Q: A tyrosine on a strand of the target sits among leucine and valine side chains, where a nanobody is modelled to bind. The target is a toxin from Actinomycetota, or possibly one domain of it.

Target: MEVLRSAFRHGILTEDIHHAVRYSLVLEQIGEDPVRYLVLGPACSGRLLELVVLDRPQGPAVIHAMGMRPKYQRLLPKGGSR

Starting nanobody: QLQLQESGPGLVKPSETLSLTCTVSGGSISSSFASWGWIRQPPGKGLEWIGDIESSGSTNYNPSLENRVTISVDTSKNQFSLKLSSVTAADTAVYYCARTNRYNTSRLAGFVRGQGTLVTVSS

Predicted structure:
């Protein structure tokens, strides 16, 4: 999966982006033309990240990554699987 | 708004095949990132992942069920389906279709789910 230059603006490492996708807790569509997904999941340390993934014909791309903002806390599963 | 809706018979006889269809609306089933899954919850028990499929036809199945499970996708109808063969009373559950990402290994997390449909296996 491709990680675009814009995803590194907040200093999140590629390894942590991949971990957050692999162990994602939330997947929610937040746009279209092209389709964009909000992904919430842990970095390797367990720190929660928010990602934006672009659904492109040539393959998905992560375009944004940062520490999860408090406004997304309500989307997390309560005591749920990890 | 993406919506998922399960459909199929609510009653299946033992030894027969349980067959469900999930209709996706408000978005395309074709995706480079999303995959499409089935999970179930037997009465009084936790959720169990059954399997998932990418729009390409690539599948992943729960090893405990893989000998009896077939998941298929029909992109022209914006649908995907579950067939579970040789059912017993242990297969009575609420069945949910769901969207996840193709890279996710958590199996039960990251899903957008339908409302669920009860399937009862009974004589």

How do the two meet?

A: The complexes are computer models, and every binding outcome is predicted from them rather than measured. Numbering runs sequentially along each chain, without an antibody scheme. That tyrosine is the target's Tyr37, in a hydrophobic patch with Met1, Val21, Leu27, Val39, Val53 and Pro60. The binder's CDR1 and CDR3 loops both reach this patch. CDR1 also meets the target loop around Asp55, and CDR3 the stretch from Arg22 to Ser24.

Q: Would changing the binder by N101I+Y103W strengthen its grip on the target?

A: No, the predicted grip is far weaker. The binder's Asn101 hydrogen-bonds to target Ser24 and the Val21 backbone, while its Tyr103 lies against Met1, Val21 and Pro60. Isoleucine cannot make those side-chain bonds and tryptophan needs more room, but the variant has no reliable placement, so either explanation is an inference.

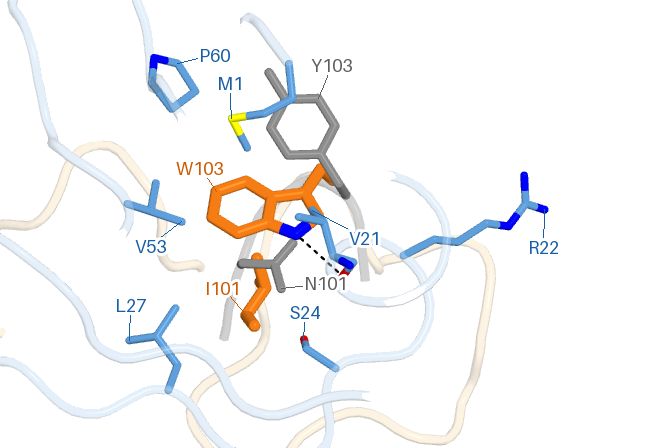
N101I+Y103W near target Val21, Ser24 and Pro60, with old side chains gray, new ones orange and target residues blue. These views use one predicted model apiece and draw its polar contacts as dashes; only those that persist from model to model count as bonds in the text.

Q: Which better describes S32R+F33W: a stronger binder than the running best, or a weaker one?

A: A far weaker one, by prediction. Binder Ser32 hydrogen-bonds to target Asp55 and the Arg56 backbone, and binder Phe33 spans the hydrophobic patch. Both replacements are larger and may crowd the site, though the model settles on no trustworthy arrangement.

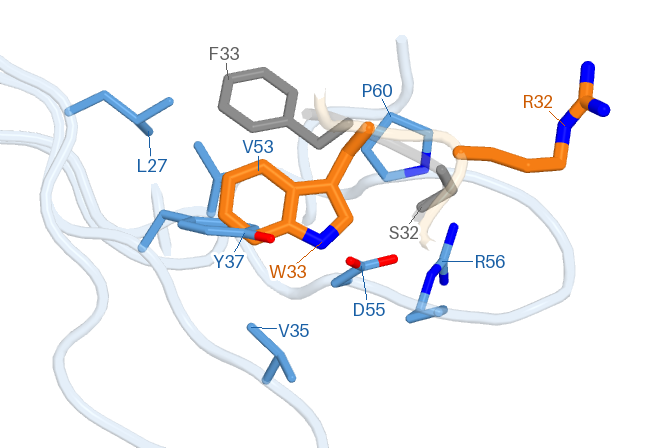
S32R+F33W laid onto the earlier design's pose, near target Tyr37, Val53 and Asp55.

Q: Could F33L weaken the interaction with the target?

A: Yes, it likely weakens it greatly. Leucine keeps target Leu27, Tyr37 and Val53 but no longer reaches Met1, Val21, Val39 or Pro60. Binder Thr105 also loses a bond to the target's Arg22 backbone. Being hydrophobic seems insufficient here without the breadth of the phenyl ring.

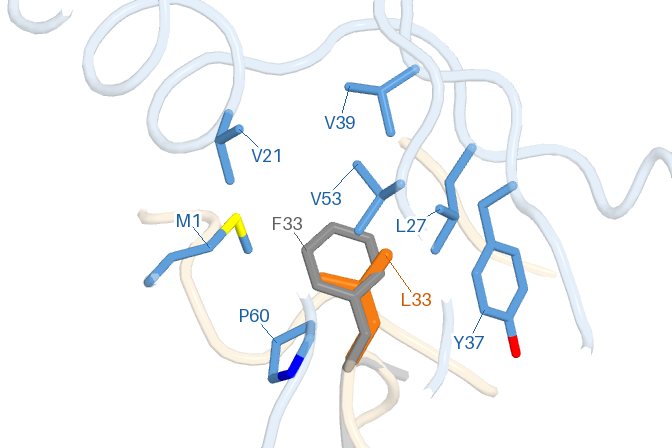
F33L amid target Met1, Val21, Leu27, Tyr37, Val39, Val53 and Pro60.

Q: Would G110A strengthen the grip?

A: No, predicted binding stays roughly where it was. The glycine only grazes target Ser24 through Leu27, and alanine makes no lasting contact. Binder Phe111 gains contact with target Ser24 and Leu25 while binder Thr105 loses a bond to the Arg22 backbone, perhaps an even trade. The start remains the running best.

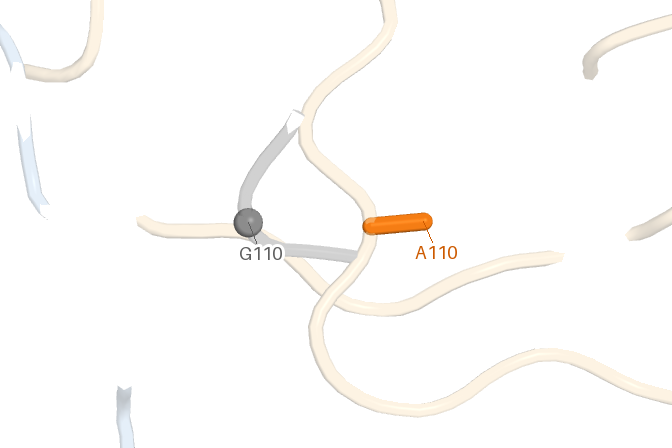
G110A, with the old binder laid onto the new pose.

Q: Is T105V+F111H a stronger binder than the running best, or a weaker one?

A: A stronger binder in the predictions, and both changes carry forward. Valine gives up threonine's hydroxyl bond to the target's Arg22 backbone, but keeps the backbone-to-backbone bond and rests against Tyr23 as well as Arg22. Binder His111 touches target Val26, where phenylalanine had no steady partner. Either added contact could account for the gain.

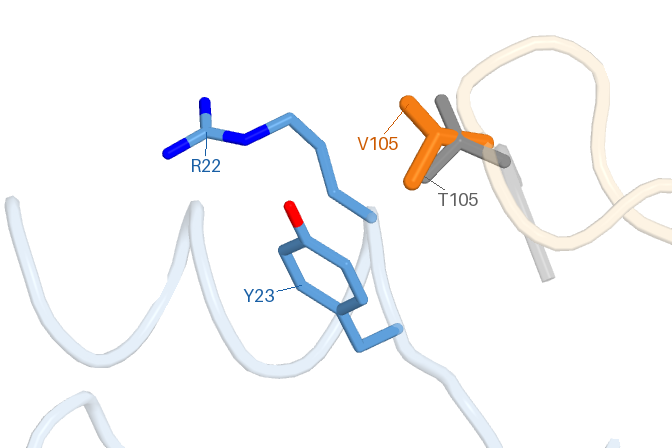
T105V beside target Arg22 and Tyr23.

Q: Could F33V+N101D weaken the interaction?

A: Yes, a large loss is expected. Valine reaches only Leu27, Tyr37 and Pro60 of the target patch. Aspartate keeps the bond to target Ser24 and touches Leu27, but lacks the amide hydrogen to donate to the Val21 backbone. Binder Ser32 also loses its bond to target Arg56, and binder His111 leaves Val26. Both changes may contribute.

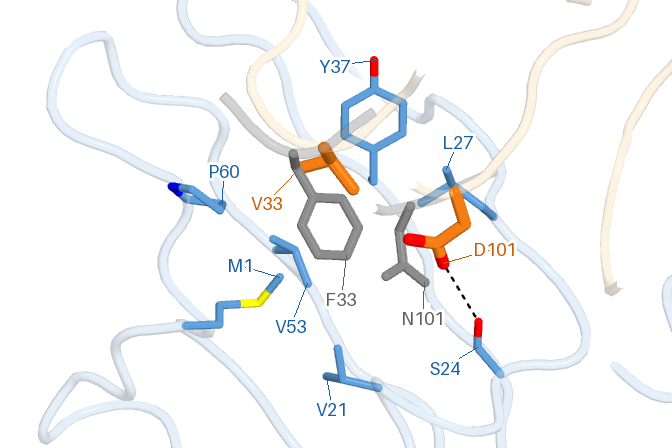
F33V+N101D near target Val21, Ser24, Leu27 and Tyr37.

Q: Would N101G tighten the binder's hold?

A: No, the modelled hold is far weaker. Glycine merely brushes target Leu27, and the bonds to Ser24 and the Val21 backbone are gone. This change comes alone, so it shows that the asparagine matters, probably through those bonds and perhaps by keeping the loop less flexible.

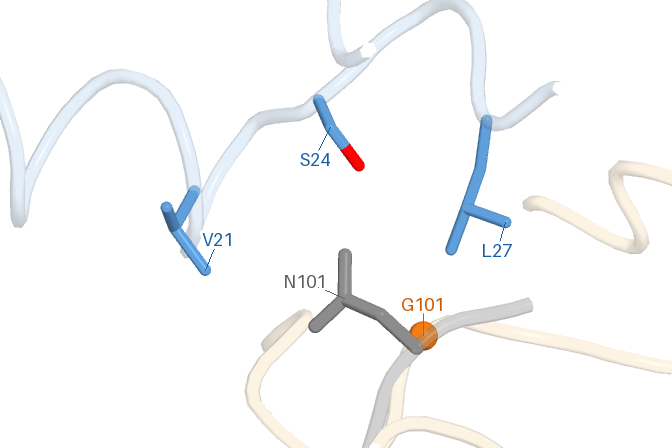
N101G near target Val21, Ser24 and Leu27.

Q: Which describes S32N+S106N, stronger or weaker?

A: Stronger, as computed, and it becomes the running best. Binder Asn32 keeps its backbone bond to target Asp55 and gives up serine's side-chain bond to Asp55 and contact with Gly59. It now bonds to the backbone of Pro57 as well as Arg56. Binder position 106 only skims target Arg22 either way. The longer amide at 32 is the likelier cause, though neither change is isolated.

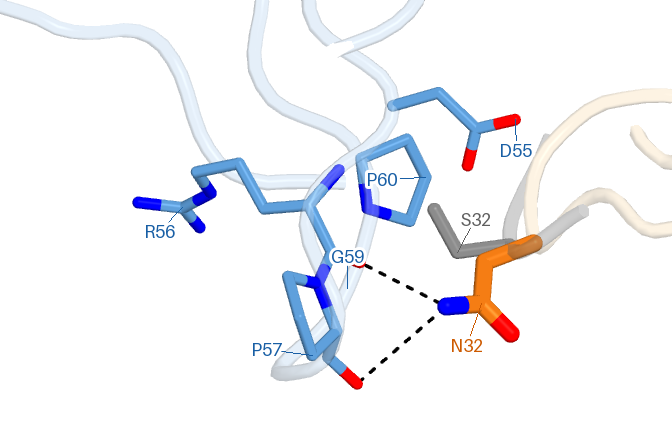
S32N beside target Asp55, Arg56 and Pro57.

Q: Could R99F+N104F weaken the interaction?

A: Yes, it likely does. At binder position 99, phenylalanine lies against target Leu27 and Tyr37 but loses arginine's bond to the Leu27 backbone. At 104, the ring covers target Arg22, Tyr23 and Ser24, replacing asparagine's bonds to the Ser24 side chain and backbone. The added nonpolar contact apparently fails to repay the lost hydrogen bonds.

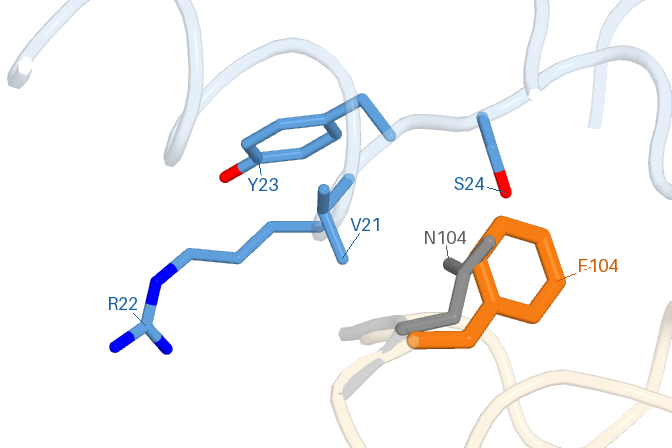
N104F beside target Arg22, Tyr23 and Ser24.

Q: Would F33Y+N104S strengthen the grip?

A: No, it is predicted to weaken it sharply. Tyrosine covers the target patch except Val21. Serine bonds to target Ser24, but trades that residue's backbone for Arg22's. Binder Asn101 and Tyr103 also lose Val21, binder Arg99 moves its bond from target Leu27 to Gln29, and binder Ala109 meets Leu25. The added hydroxyl may nudge the loops out of position, though the serine could share the blame.

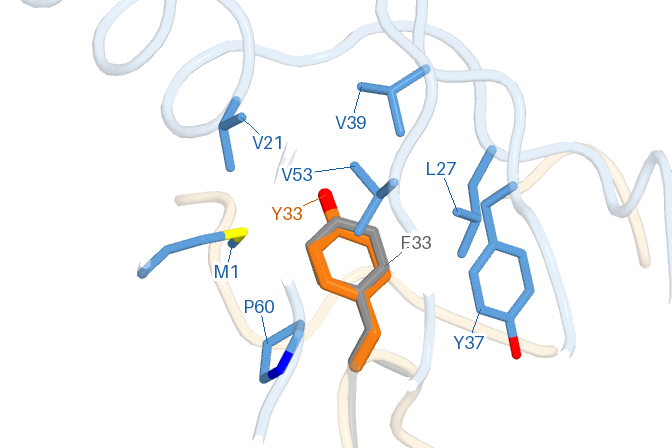
F33Y amid target Val21, Leu27, Tyr37 and Pro60.

Q: Is R99K+V112A stronger or weaker than the running best?

A: Neither; it is expected to bind equivalently and is not kept. Lysine stays against target Leu27, exchanging the bond to its backbone for contact and a bond with Tyr37. Binder Val112 hardly reaches Leu27, and alanine has no steady partner. Arginine's particular bond therefore looks replaceable.

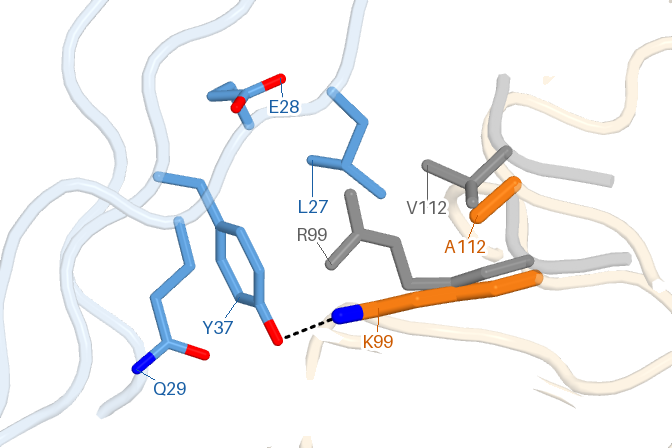
R99K+V112A near target Leu27, Glu28, Gln29 and Tyr37.

Q: Could R99D+Y103R loosen the interaction?

A: Yes, it likely loosens it severely. Binder Arg99 lies along target Leu27, and binder Tyr103 against Met1, Val21 and Pro60. A short acid and a flexible, charged arginine plausibly suit these greasy surfaces poorly, but there is no dependable pose to confirm that.

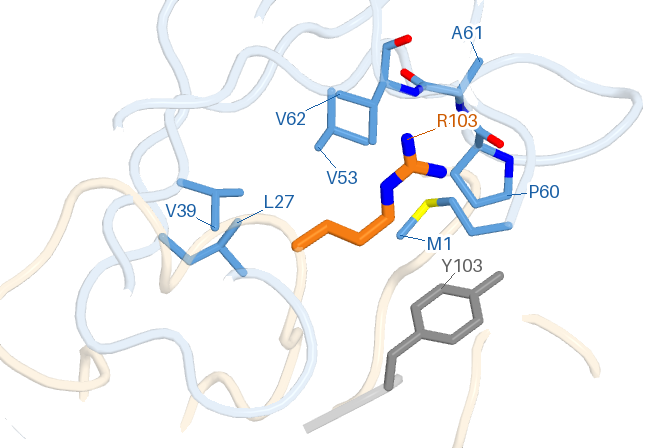
Y103R laid onto the earlier design's pose, near target Met1, Val53 and Pro60.

Q: Would N32H+V105Y strengthen the grip?

A: No, computed binding stays about level, so the running best stands. Histidine keeps the bonds to target Asp55 and Arg56, loses the one to Pro57, adds a side-chain bond to Asp55 and leans on Arg56 and Pro57. Tyrosine repeats valine's contacts with target Arg22 and Tyr23. Both positions appear to have room for a ring.

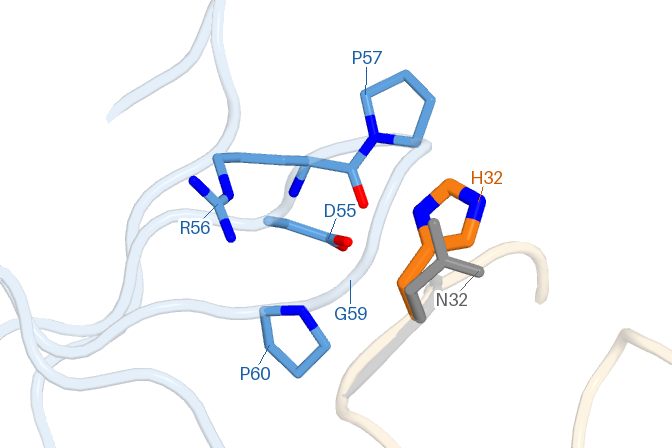
N32H beside target Asp55, Arg56 and Pro57.

Q: Which fits Y103E+V112L, a stronger binder or a weaker one?

A: A weaker one, by prediction. Glutamate still touches target Met1 and Val21, but loses tyrosine's contact with Pro60 and brings a charge to a nonpolar surface. Binder Leu112 makes no consistent contact, so position 103 is the likelier cause.

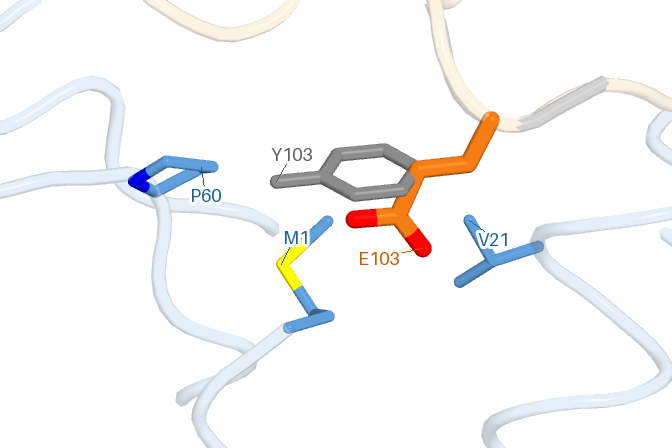
Y103E near target Met1, Val21 and Pro60.

Q: Could F33W+R99D weaken the interaction?

A: Yes, the expected loss is large. Tryptophan may overfill the target patch that phenylalanine covers, and aspartate lacks arginine's reach along Leu27. The variant cannot be placed reliably, as with the earlier pairs containing either change, so their shares remain unknown.

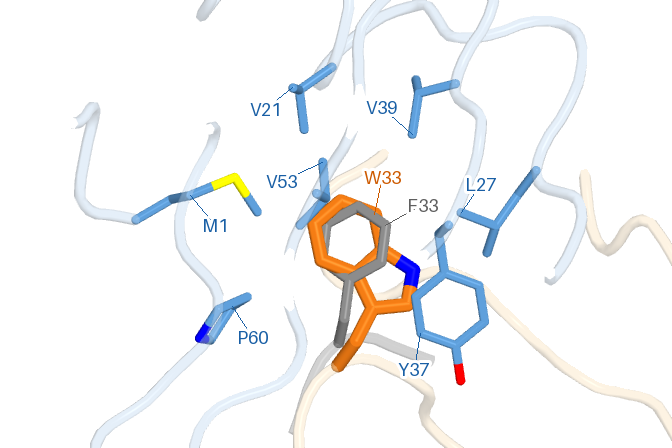
F33W amid target Val21, Leu27, Tyr37 and Val53.

Q: Would S28R+S31T improve the hold?

A: No, it weakens the predicted hold. Binder position 28 has no stable target contact before or after. In the running best, binder Ser31 bonds to target Tyr37 and Asp55, whereas threonine keeps only Tyr37. Its extra methyl may be awkward here, although an indirect effect of the arginine is possible.

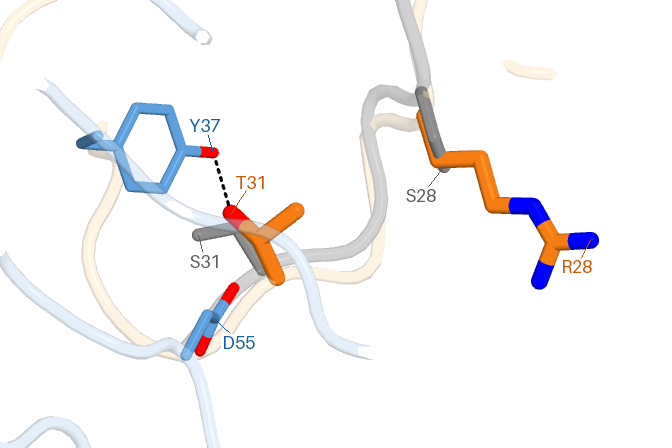
S28R+S31T with target Tyr37 and Asp55.

Q: Is A34L stronger or weaker than the running best?

A: Stronger in the model, and the change is kept. Alanine scarcely reaches target Tyr37, whereas leucine settles against both Tyr37 and Leu27. The longer side chain probably buries more of the hydrophobic surface next to binder Phe33.

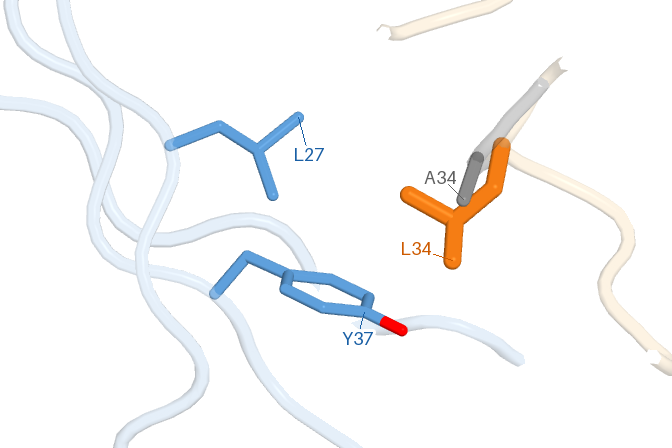
A34L beside target Leu27 and Tyr37.

Q: Could S31T+N104Y weaken the interaction?

A: Yes, it likely weakens it greatly. Here threonine keeps serine's bond to target Asp55. Tyrosine lies over target Arg22, Tyr23 and Ser24 but forfeits asparagine's bonds to Ser24, as phenylalanine does. That points toward binder position 104, without clearing the threonine.

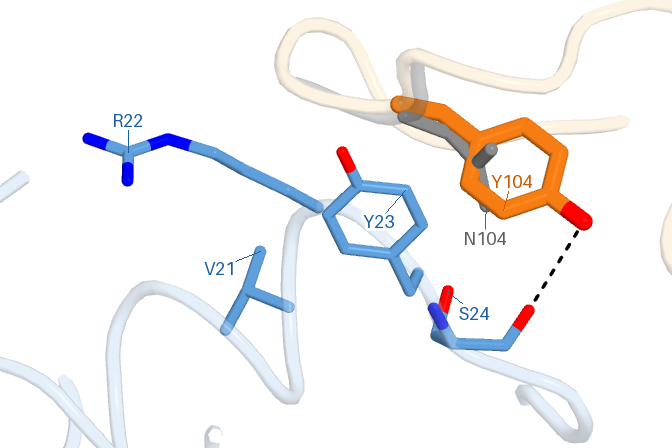
N104Y beside target Arg22, Tyr23 and Ser24.

Q: Would V105P strengthen the grip?

A: No, the computed grip weakens. Valine's backbone bond to target Arg22 and its contacts with Arg22 and Tyr23 disappear, and neighbouring binder Asn104 loses its bonds to Ser24. Proline has no backbone amide hydrogen and restricts the loop's shape, which may explain why it breaks a bond that threonine, valine and tyrosine all keep.

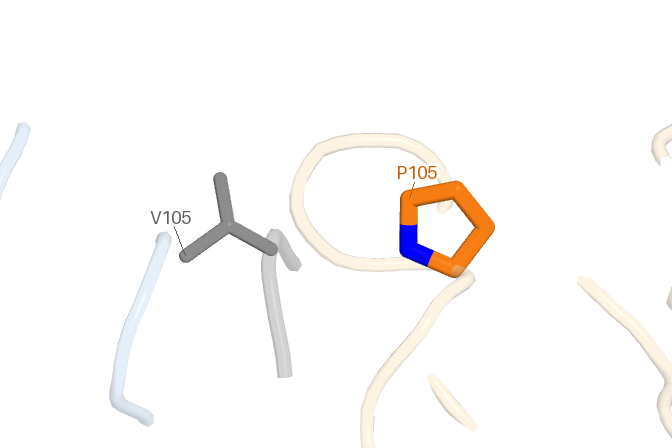
V105P, with the old binder laid onto the new pose.

Q: Which design ranks highest overall?

A: The one carrying S32N+A34L+T105V+S106N+F111H. It is predicted to bind far better than the start, with a confidently modelled interface.

Its sequence: QLQLQESGPGLVKPSETLSLTCTVSGGSISSNFLSWGWIRQPPGKGLEWIGDIESSGSTNYNPSLENRVTISVDTSKNQFSLKLSSVTAADTAVYYCARTNRYNVNRLAGHVRGQGTLVTVSS

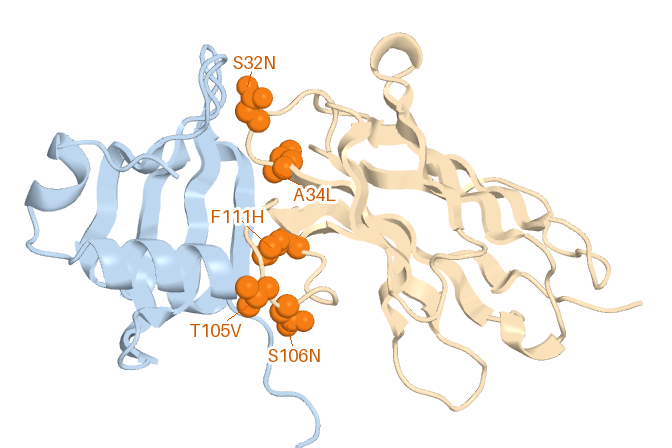
The whole final complex, with the target pale blue, the binder pale orange and side chains that differ from the start as orange spheres.

Q: What does this target want from a binder?

A: The predictions favor a fitted hydrophobic centre with hydrogen bonds on either side. In the centre, binder Phe33 spans the patch, Leu34 adds cover over target Leu27 and Tyr37, and binder Tyr103 meets Met1, Val21 and Pro60.

On one side, they favor the binder's small amides Asn101 and Asn104, which bond to target Ser24 and nearby backbone. Binder position 105 should keep its backbone bond to target Arg22 and reach Tyr23, as valine or tyrosine does. Binder His111, in the final model, bonds to target Ser24 and lies along Ser24 through Leu27. On the other side, binder Ser31 and an asparagine or histidine at 32 engage the target's Asp55 loop. A long arginine or lysine suits binder position 99.

The predictions disfavor leucine at binder position 33, glycine at 101 and proline at 105. Less certainly, because the evidence comes from paired changes, they also argue against valine, tyrosine or tryptophan at 33, isoleucine or aspartate at 101, a charge at 103, aromatic rings at 104, aspartate at 99 and threonine at 31.